The target is the Stress responsive A/B Barrel Domain protein from Planctomycetia.

Target sequence: MSKGHLTHSVFFTLKDPSDENIQKLVDDCYQYLSSGEGLISLHAGARIPDLDRPVNDDQFHVALIVILESREAHDAYQEMADHITFIERNKESWASVRVFDATS

Starting nanobody, numbered sequentially along the chain: EVQLQASGGGFVQPGGSLRLSCAASGSTDDISRVGWFRQAPGKEREFVSAIRLRGEEVSYYADSVKGRFTISRDNSKNTVYLQMNSLRAEDTATYYCAPVYTFSDALGKTYWGQGTQVTVSS

Predicted complex (target, then binder):
Amino acid sequence: MSKGHLTHSVFFTLKDPSDENIQKLVDDCYQYLSSGEGLISLHAGARIPDLDRPVNDDQFHVALIVILESREAHDAYQEMADHITFIERNKESWASVRVFDATS
Amino acid sequence: EVQLQASGGGFVQPGGSLRLSCAASGSTDDISRVGWFRQAPGKEREFVSAIRLRGEEVSYYADSVKGRFTISRDNSKNTVYLQMNSLRAEDTATYYCAPVYTFSDALGKTYWGQGTQVTVSS
Repeated sequence: MSKGHLTHSVFFTLKDPSDENIQKLVDDCYQYLSSGEGLISLHAGARIPDLDRPVNDDQFHVALIVILESREAHDAYQEMADHITFIERNKESWASVRVFDATS
Repeated sequence: EVQLQASGGGFVQPGGSLRLSCAASGSTDDISRVGWFRQAPGKEREFVSAIRLRGEEVSYYADSVKGRFTISRDNSKNTVYLQMNSLRAEDTATYYCAPVYTFSDALGKTYWGQGTQVTVSS
């Protein structure tokens, strides 16, 4: 079996989590992070507030899930100009960022 | 805390060259990459180029400047340079140098300083 794909999962909290600011972050995810060699898929969206069972983590405002072909694709993706631009545009709005990387 | 100061801007004709300098004062232990960014009047700041400060020298470029700009470092002087060749009118901007962050170290505020003006005009 070949090495599996890399799932790059990012959960943001915002200093000011208004609906407008949440949507801006989601839109920037699609605008700046949707391309690159070895990118399979990208999905970003706001937390669903009424999915709130005890096992549902509720300490984020936006989730970003990126599937990449390989570790090498992931490393190159993180160094792309658009990725750097995304971080510079948005980082002052973040209260926290949690990253979970997994292989399939 | 580190402060990064850009210098070396000026007036140049299209097709000309300039070299910008980014000098660090203070410790760079907490930053892994330094980048150049630029902002023209009425536009958002955009990424130009970045370089790793330590280890293997790895450089990154925006598509608009690839082949024309070269980033480099001189570790003995705590300085990063941007050599800009084949300059065009659209390169006219204030240029800034700043740390480049990943998700793991992105929390916090970027200090941009005053920058250095590059004007490309006939």

All structures here were computed models of the target with its binder, and all binding outcomes were predicted from them rather than measured.

## Trial 1: K109→Y

When the binder was edited by K109→Y, it was predicted to bind the target less strongly. The lysine, in the CDR3 loop, had rested against E92 on a target helix, whereas the tyrosine variant could not be placed with confidence. A flexible, positive side chain probably suited that acidic neighbor better than a neutral ring. The starting design remained the baseline.

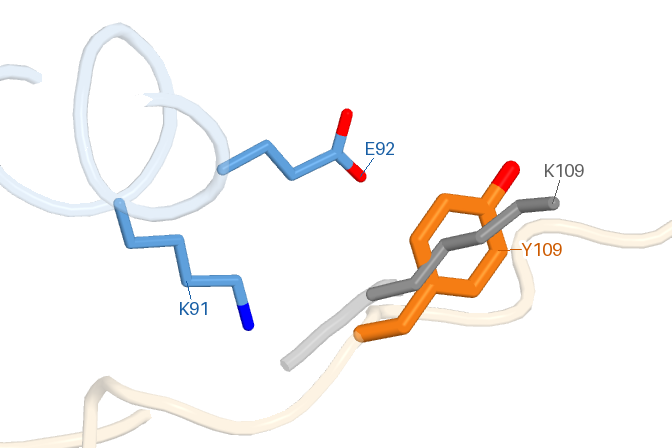
K109→Y near target K91 and E92, with the old side chain in gray, the new one in orange and target residues in blue. Dashes in these pictures mark polar contacts in a single prediction; some don't hold up in repeat predictions, and the text doesn't count them.

## Trial 2: L107→N

L107→N was a predicted loss for binding. This CDR3 leucine had lain against target W94 and S96, and with asparagine the model found no reliable pose. Putting a polar amide of similar size beside the tryptophan may have given up hydrophobic contact for nothing in return. The swap was dropped.

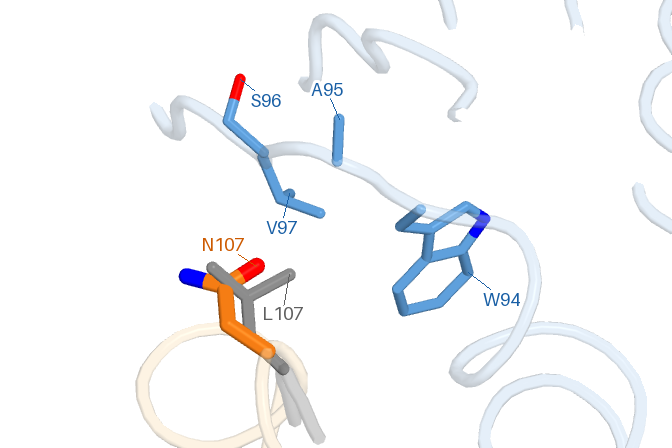
L107→N with target W94, A95, S96 and V97.

## Trial 3: L107→G

The L107→G variant was predicted to bind the target far better. The leucine's packing on target W94 and S96 disappeared, as did the contact of binder A106 with target K91. In exchange, the glycine backbone hydrogen-bonded to target K15 and to the main chain of target K91 and W94. With no side chain and more torsional freedom, glycine likely let the loop come close enough to pair backbone with backbone. This became the baseline.

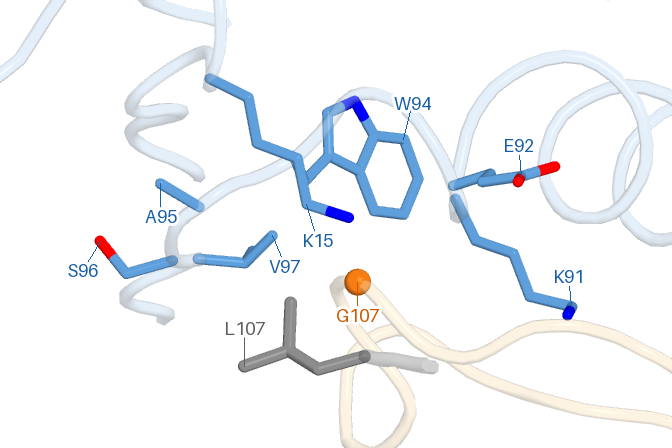
L107→G amid target residues including K15, K91, W94 and S96.

## Trial 4: G108→F

Next came G108→F, one position along CDR3. It helped predicted binding. Glycine and phenylalanine both made a backbone hydrogen bond to target K91, and the ring added no contact of its own, so the contacts did not explain the gain. Removing one of two adjacent glycines may have steadied the loop. F108 joined G107 in the baseline.

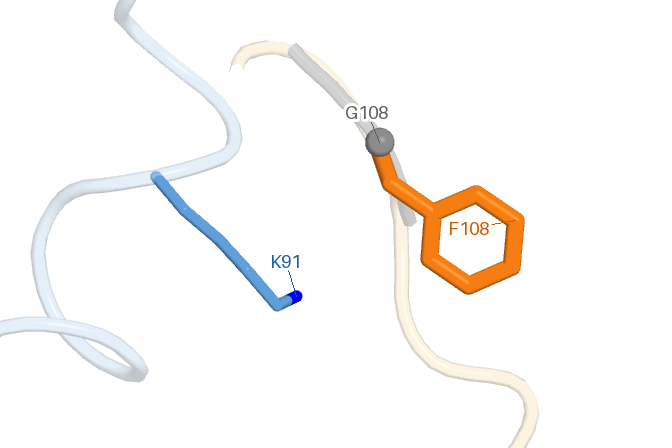
G108→F beside target K91.

## Trial 5: F103→I

With the swap F103→I, the binder was expected to bind far less strongly. This CDR3 phenylalanine had occupied a largely hydrophobic target pocket, lined by V10, F12 and V97 from the strands, H83, F86 and I87 from a helix, and the loop residue W94. The isoleucine variant had no convincing pose. Although hydrophobic, its shorter, branched side chain probably could not fill the space as a flat ring did. F103 stayed.

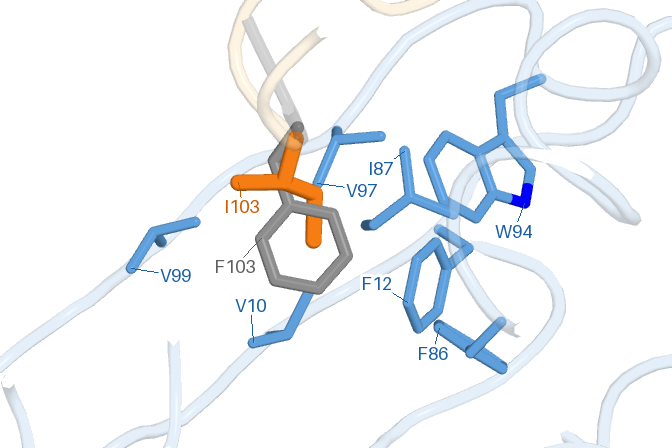
F103→I among target V10, F12, F86, I87, W94, V97 and V99.

## Trial 6: G107→L

G107→L, which restored the original residue, was a large loss for computed binding. The glycine had made backbone hydrogen bonds to target K15, K91 and W94, and with leucine back the placement of the binder became uncertain. The advantage of glycine therefore held with F108 beside it, and the baseline kept both.

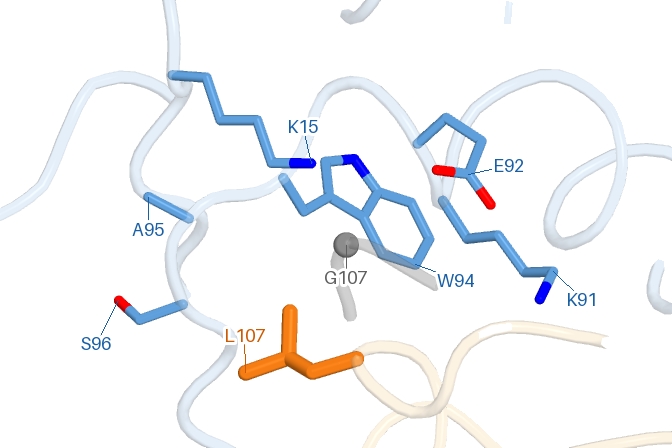
G107→L with target K15, K91, E92, W94, A95 and S96.

## Trial 7: F103→L

The F103→L variant was modeled as binding the target far worse. The ring's seat between the target's strands and helix gave way to no dependable arrangement. Leucine branches farther from the backbone than isoleucine yet also fared badly, which pointed to the missing aromatic ring as the common cause. The baseline was unchanged.

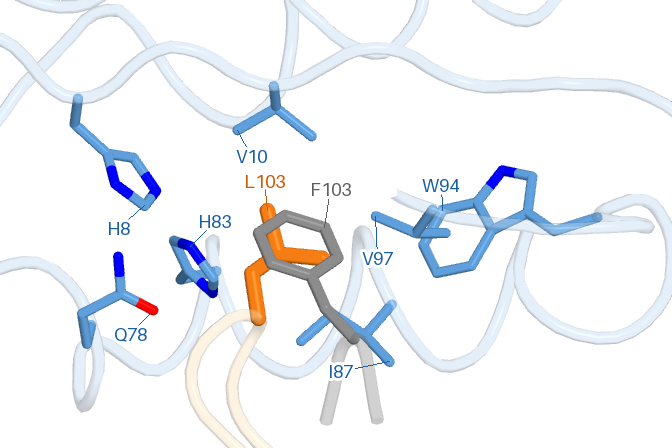
F103→L with target H8, V10, Q78, H83, I87, W94 and V97.

## Trial 8: G107→E

The next swap was G107→E. It hurt predicted binding badly. Glycine's hydrogen bonds to target K15, K91 and W94 were gone, and the glutamate found no lasting partner. Binder Y101 also left target K91, and binder A106 left target W94 and S96.

Elsewhere, binder R33 gained a salt bridge to target E79, while binder T102 and F103 picked up target Q78 and H8, respectively. This suggested that the loop had shifted to accommodate a side chain at 107, at a cost the new contacts could not repay. G107 was retained.

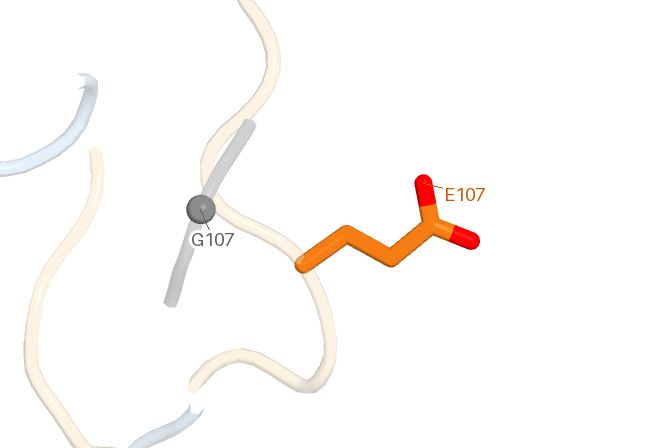
G107→E, with the old binder laid onto the new pose and no target residue close enough to draw.

## Trial 9: F103→Y

Once edited by F103→Y, the binder was predicted to bind more strongly. Tyrosine kept the ring's contacts with target V10, F12, H83, F86, I87, W94 and V97, and also reached V99 on a target strand. No hydrogen bond appeared for the hydroxyl, so the benefit plausibly came from filling the pocket more completely. The baseline now carried Y103, G107 and F108.

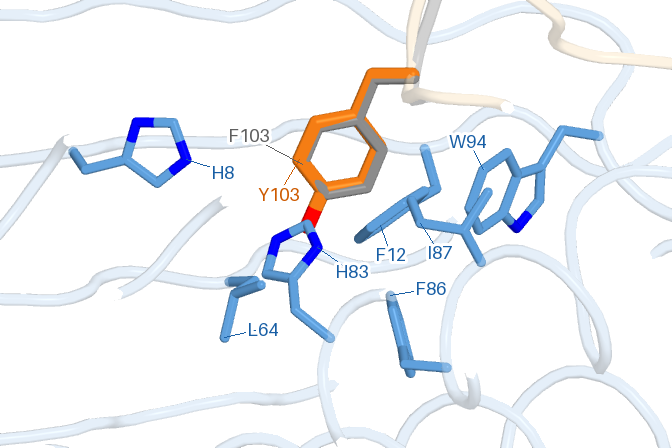
F103→Y among target H8, F12, L64, H83, F86, I87 and W94.

## Trial 10: K109→T

K109→T was a large predicted loss for binding. Threonine touched target E92 just as lysine had, so the contacts alone did not account for the drop. Lysine's charge may have offered a general attraction to the glutamate, even though no salt bridge was seen. The swap was not kept.

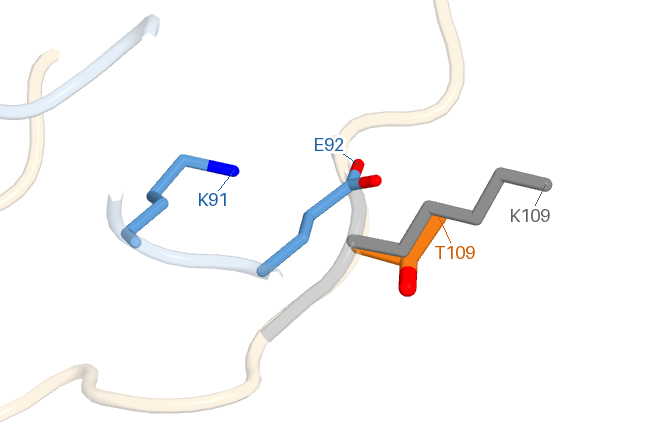
K109→T beside target K91 and E92.

## Trial 11: A106→P

The A106→P variant was expected to bind the target far worse. This CDR3 alanine had nestled against target W94 and S96, but the proline variant's pose was unresolved. Proline restricts the backbone, and directly before binder G107 it could have disrupted the shape that the glycine's hydrogen bonds required. Alanine stayed.

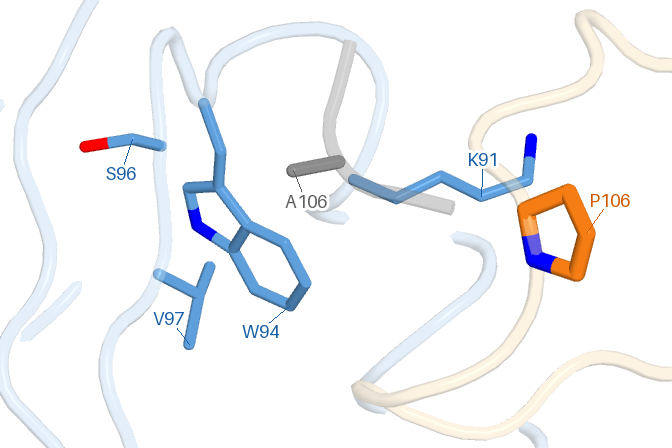
A106→P laid onto the earlier design's pose, with target K91, W94, S96 and V97.

## Trial 12: T110→S

Then there was T110→S, late in CDR3. It hurt binding in the prediction. Both residues hydrogen-bonded to E88 and K91 on the target helix, leaving no lost contact to blame. Threonine's extra methyl group may have helped hold the hydroxyl in position, where serine could rotate more freely. The baseline kept T110.

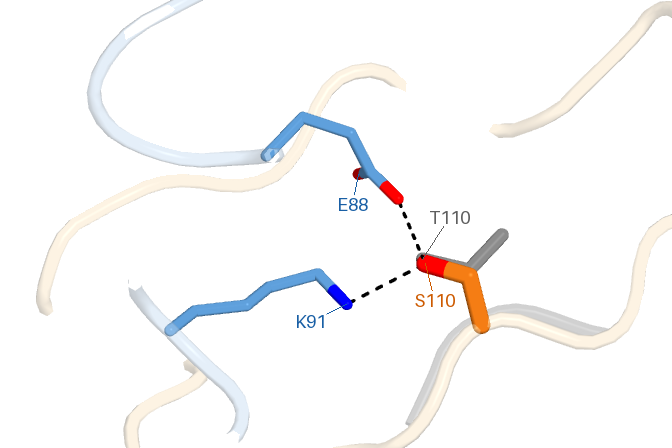
T110→S with target E88 and K91.

## Trial 13: R33→G

With R33→G in CDR1, the binder was computed to bind far less strongly. In the baseline, the arginine had hydrogen-bonded to the backbone of target E79 and lain along target E79 and I84. Glycine made no persistent contact. This position apparently needed a long side chain to reach the target, and a positive one may have suited the acidic surroundings. R33 was retained.

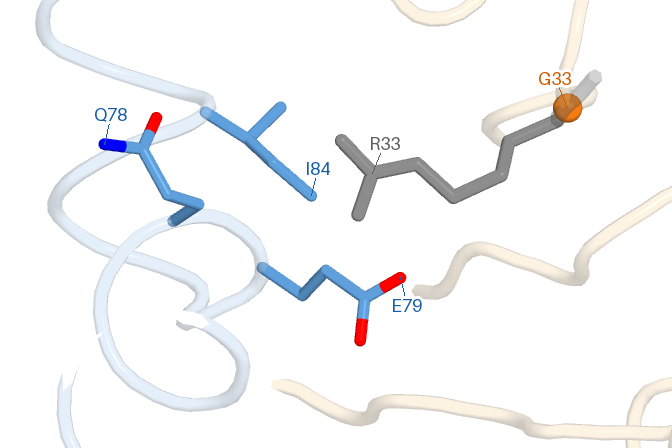
R33→G near target Q78, E79 and I84.

## Trial 14: F108→P

F108→P was a heavy loss for modeled binding. Phenylalanine, like glycine before it, had made a backbone hydrogen bond to target K91, while proline yielded no trustworthy pose. Proline lacks an amide hydrogen and constrains the main chain, and either feature could have upset a segment that engaged the target through its backbone. F108 stayed.

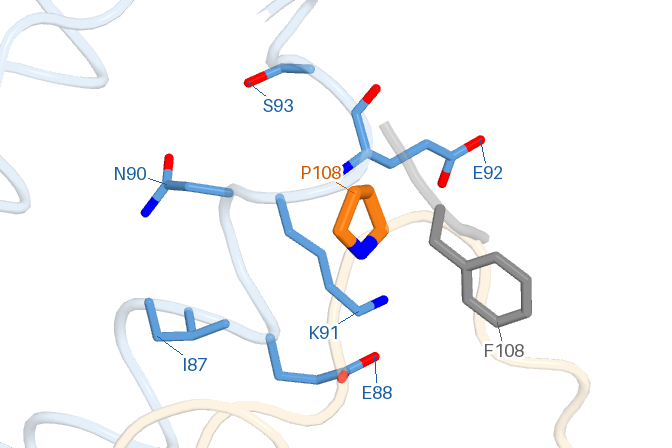
F108→P laid onto the earlier design's pose, with target I87, E88, N90, K91, E92 and S93.

## Trial 15: K109→Y

The K109→Y variant, this time built on the baseline with Y103, G107 and F108, was predicted to bind far worse. As in the first trial, lysine had leaned on target E92 and the tyrosine variant could not be reliably positioned. Together with the threonine result, this suggested a need for lysine's charge, its flexible reach, or both. The swap was dropped.

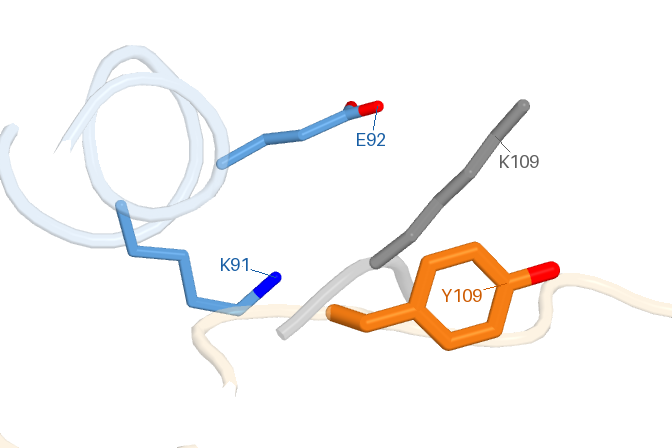
K109→Y laid onto the earlier design's pose, beside target K91 and E92.

## Trial 16: T110→K

The next trial made the swap T110→K. It sharply hurt predicted binding. Threonine had hydrogen-bonded to target E88 and K91, and with lysine the model settled on no clear complex. Although lysine might have paired with the glutamate, it was probably too long for the site, and target K91 may have repelled it. The baseline stood.

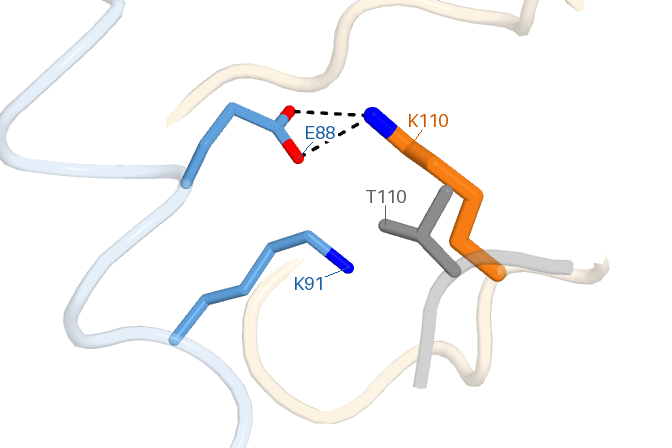
T110→K with target E88 and K91.

## What this target wants from a binder

The best design carried F103→Y/L107→G/G108→F. Its interface was modeled with confidence, and it was predicted to bind far better than the starting nanobody.

Final sequence: EVQLQASGGGFVQPGGSLRLSCAASGSTDDISRVGWFRQAPGKEREFVSAIRLRGEEVSYYADSVKGRFTISRDNSKNTVYLQMNSLRAEDTATYYCAPVYTYSDAGFKTYWGQGTQVTVSS

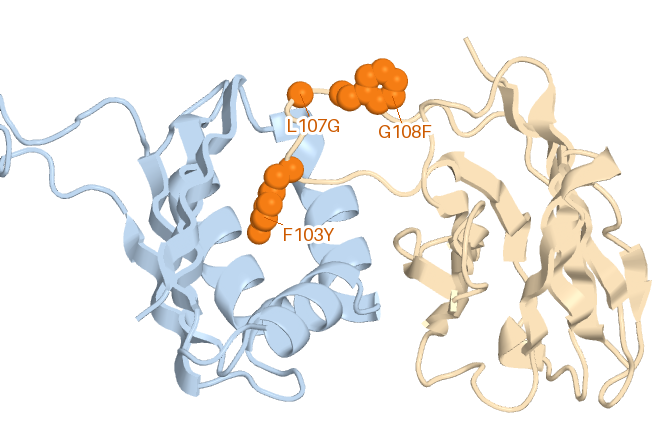
The whole final complex, with the target in pale blue, the binder in pale orange and the side chains that differ from the start as orange spheres.

The predictions favored a CDR3 that combined an aromatic anchor with close backbone contact. At binder position 103, tyrosine did best in the pocket between the target's strands and helix, followed by phenylalanine. At 107, only glycine among the residues tried made backbone hydrogen bonds to target K15, K91 and W94. Beside it, alanine was preferred at 106 and phenylalanine at 108, though the ring's role there remained unexplained.

Along the target's helices, the models favored a long, positive R33 against target E79 and I84, K109 against target E92, and a compact, hydroxyl-bearing T110 bonded to target E88 and K91. Further contacts went untested: binder F37, F47, V100 and W112 covered the patch of target A81, I84 and E88, binder R52 and Y60 engaged target E79, and binder E44 paired with target R89.

The predictions argued against aliphatic replacements at binder position 103, side chains at 107, proline at 106 or 108, neutral substitutes for R33 or K109, and either serine or lysine at 110.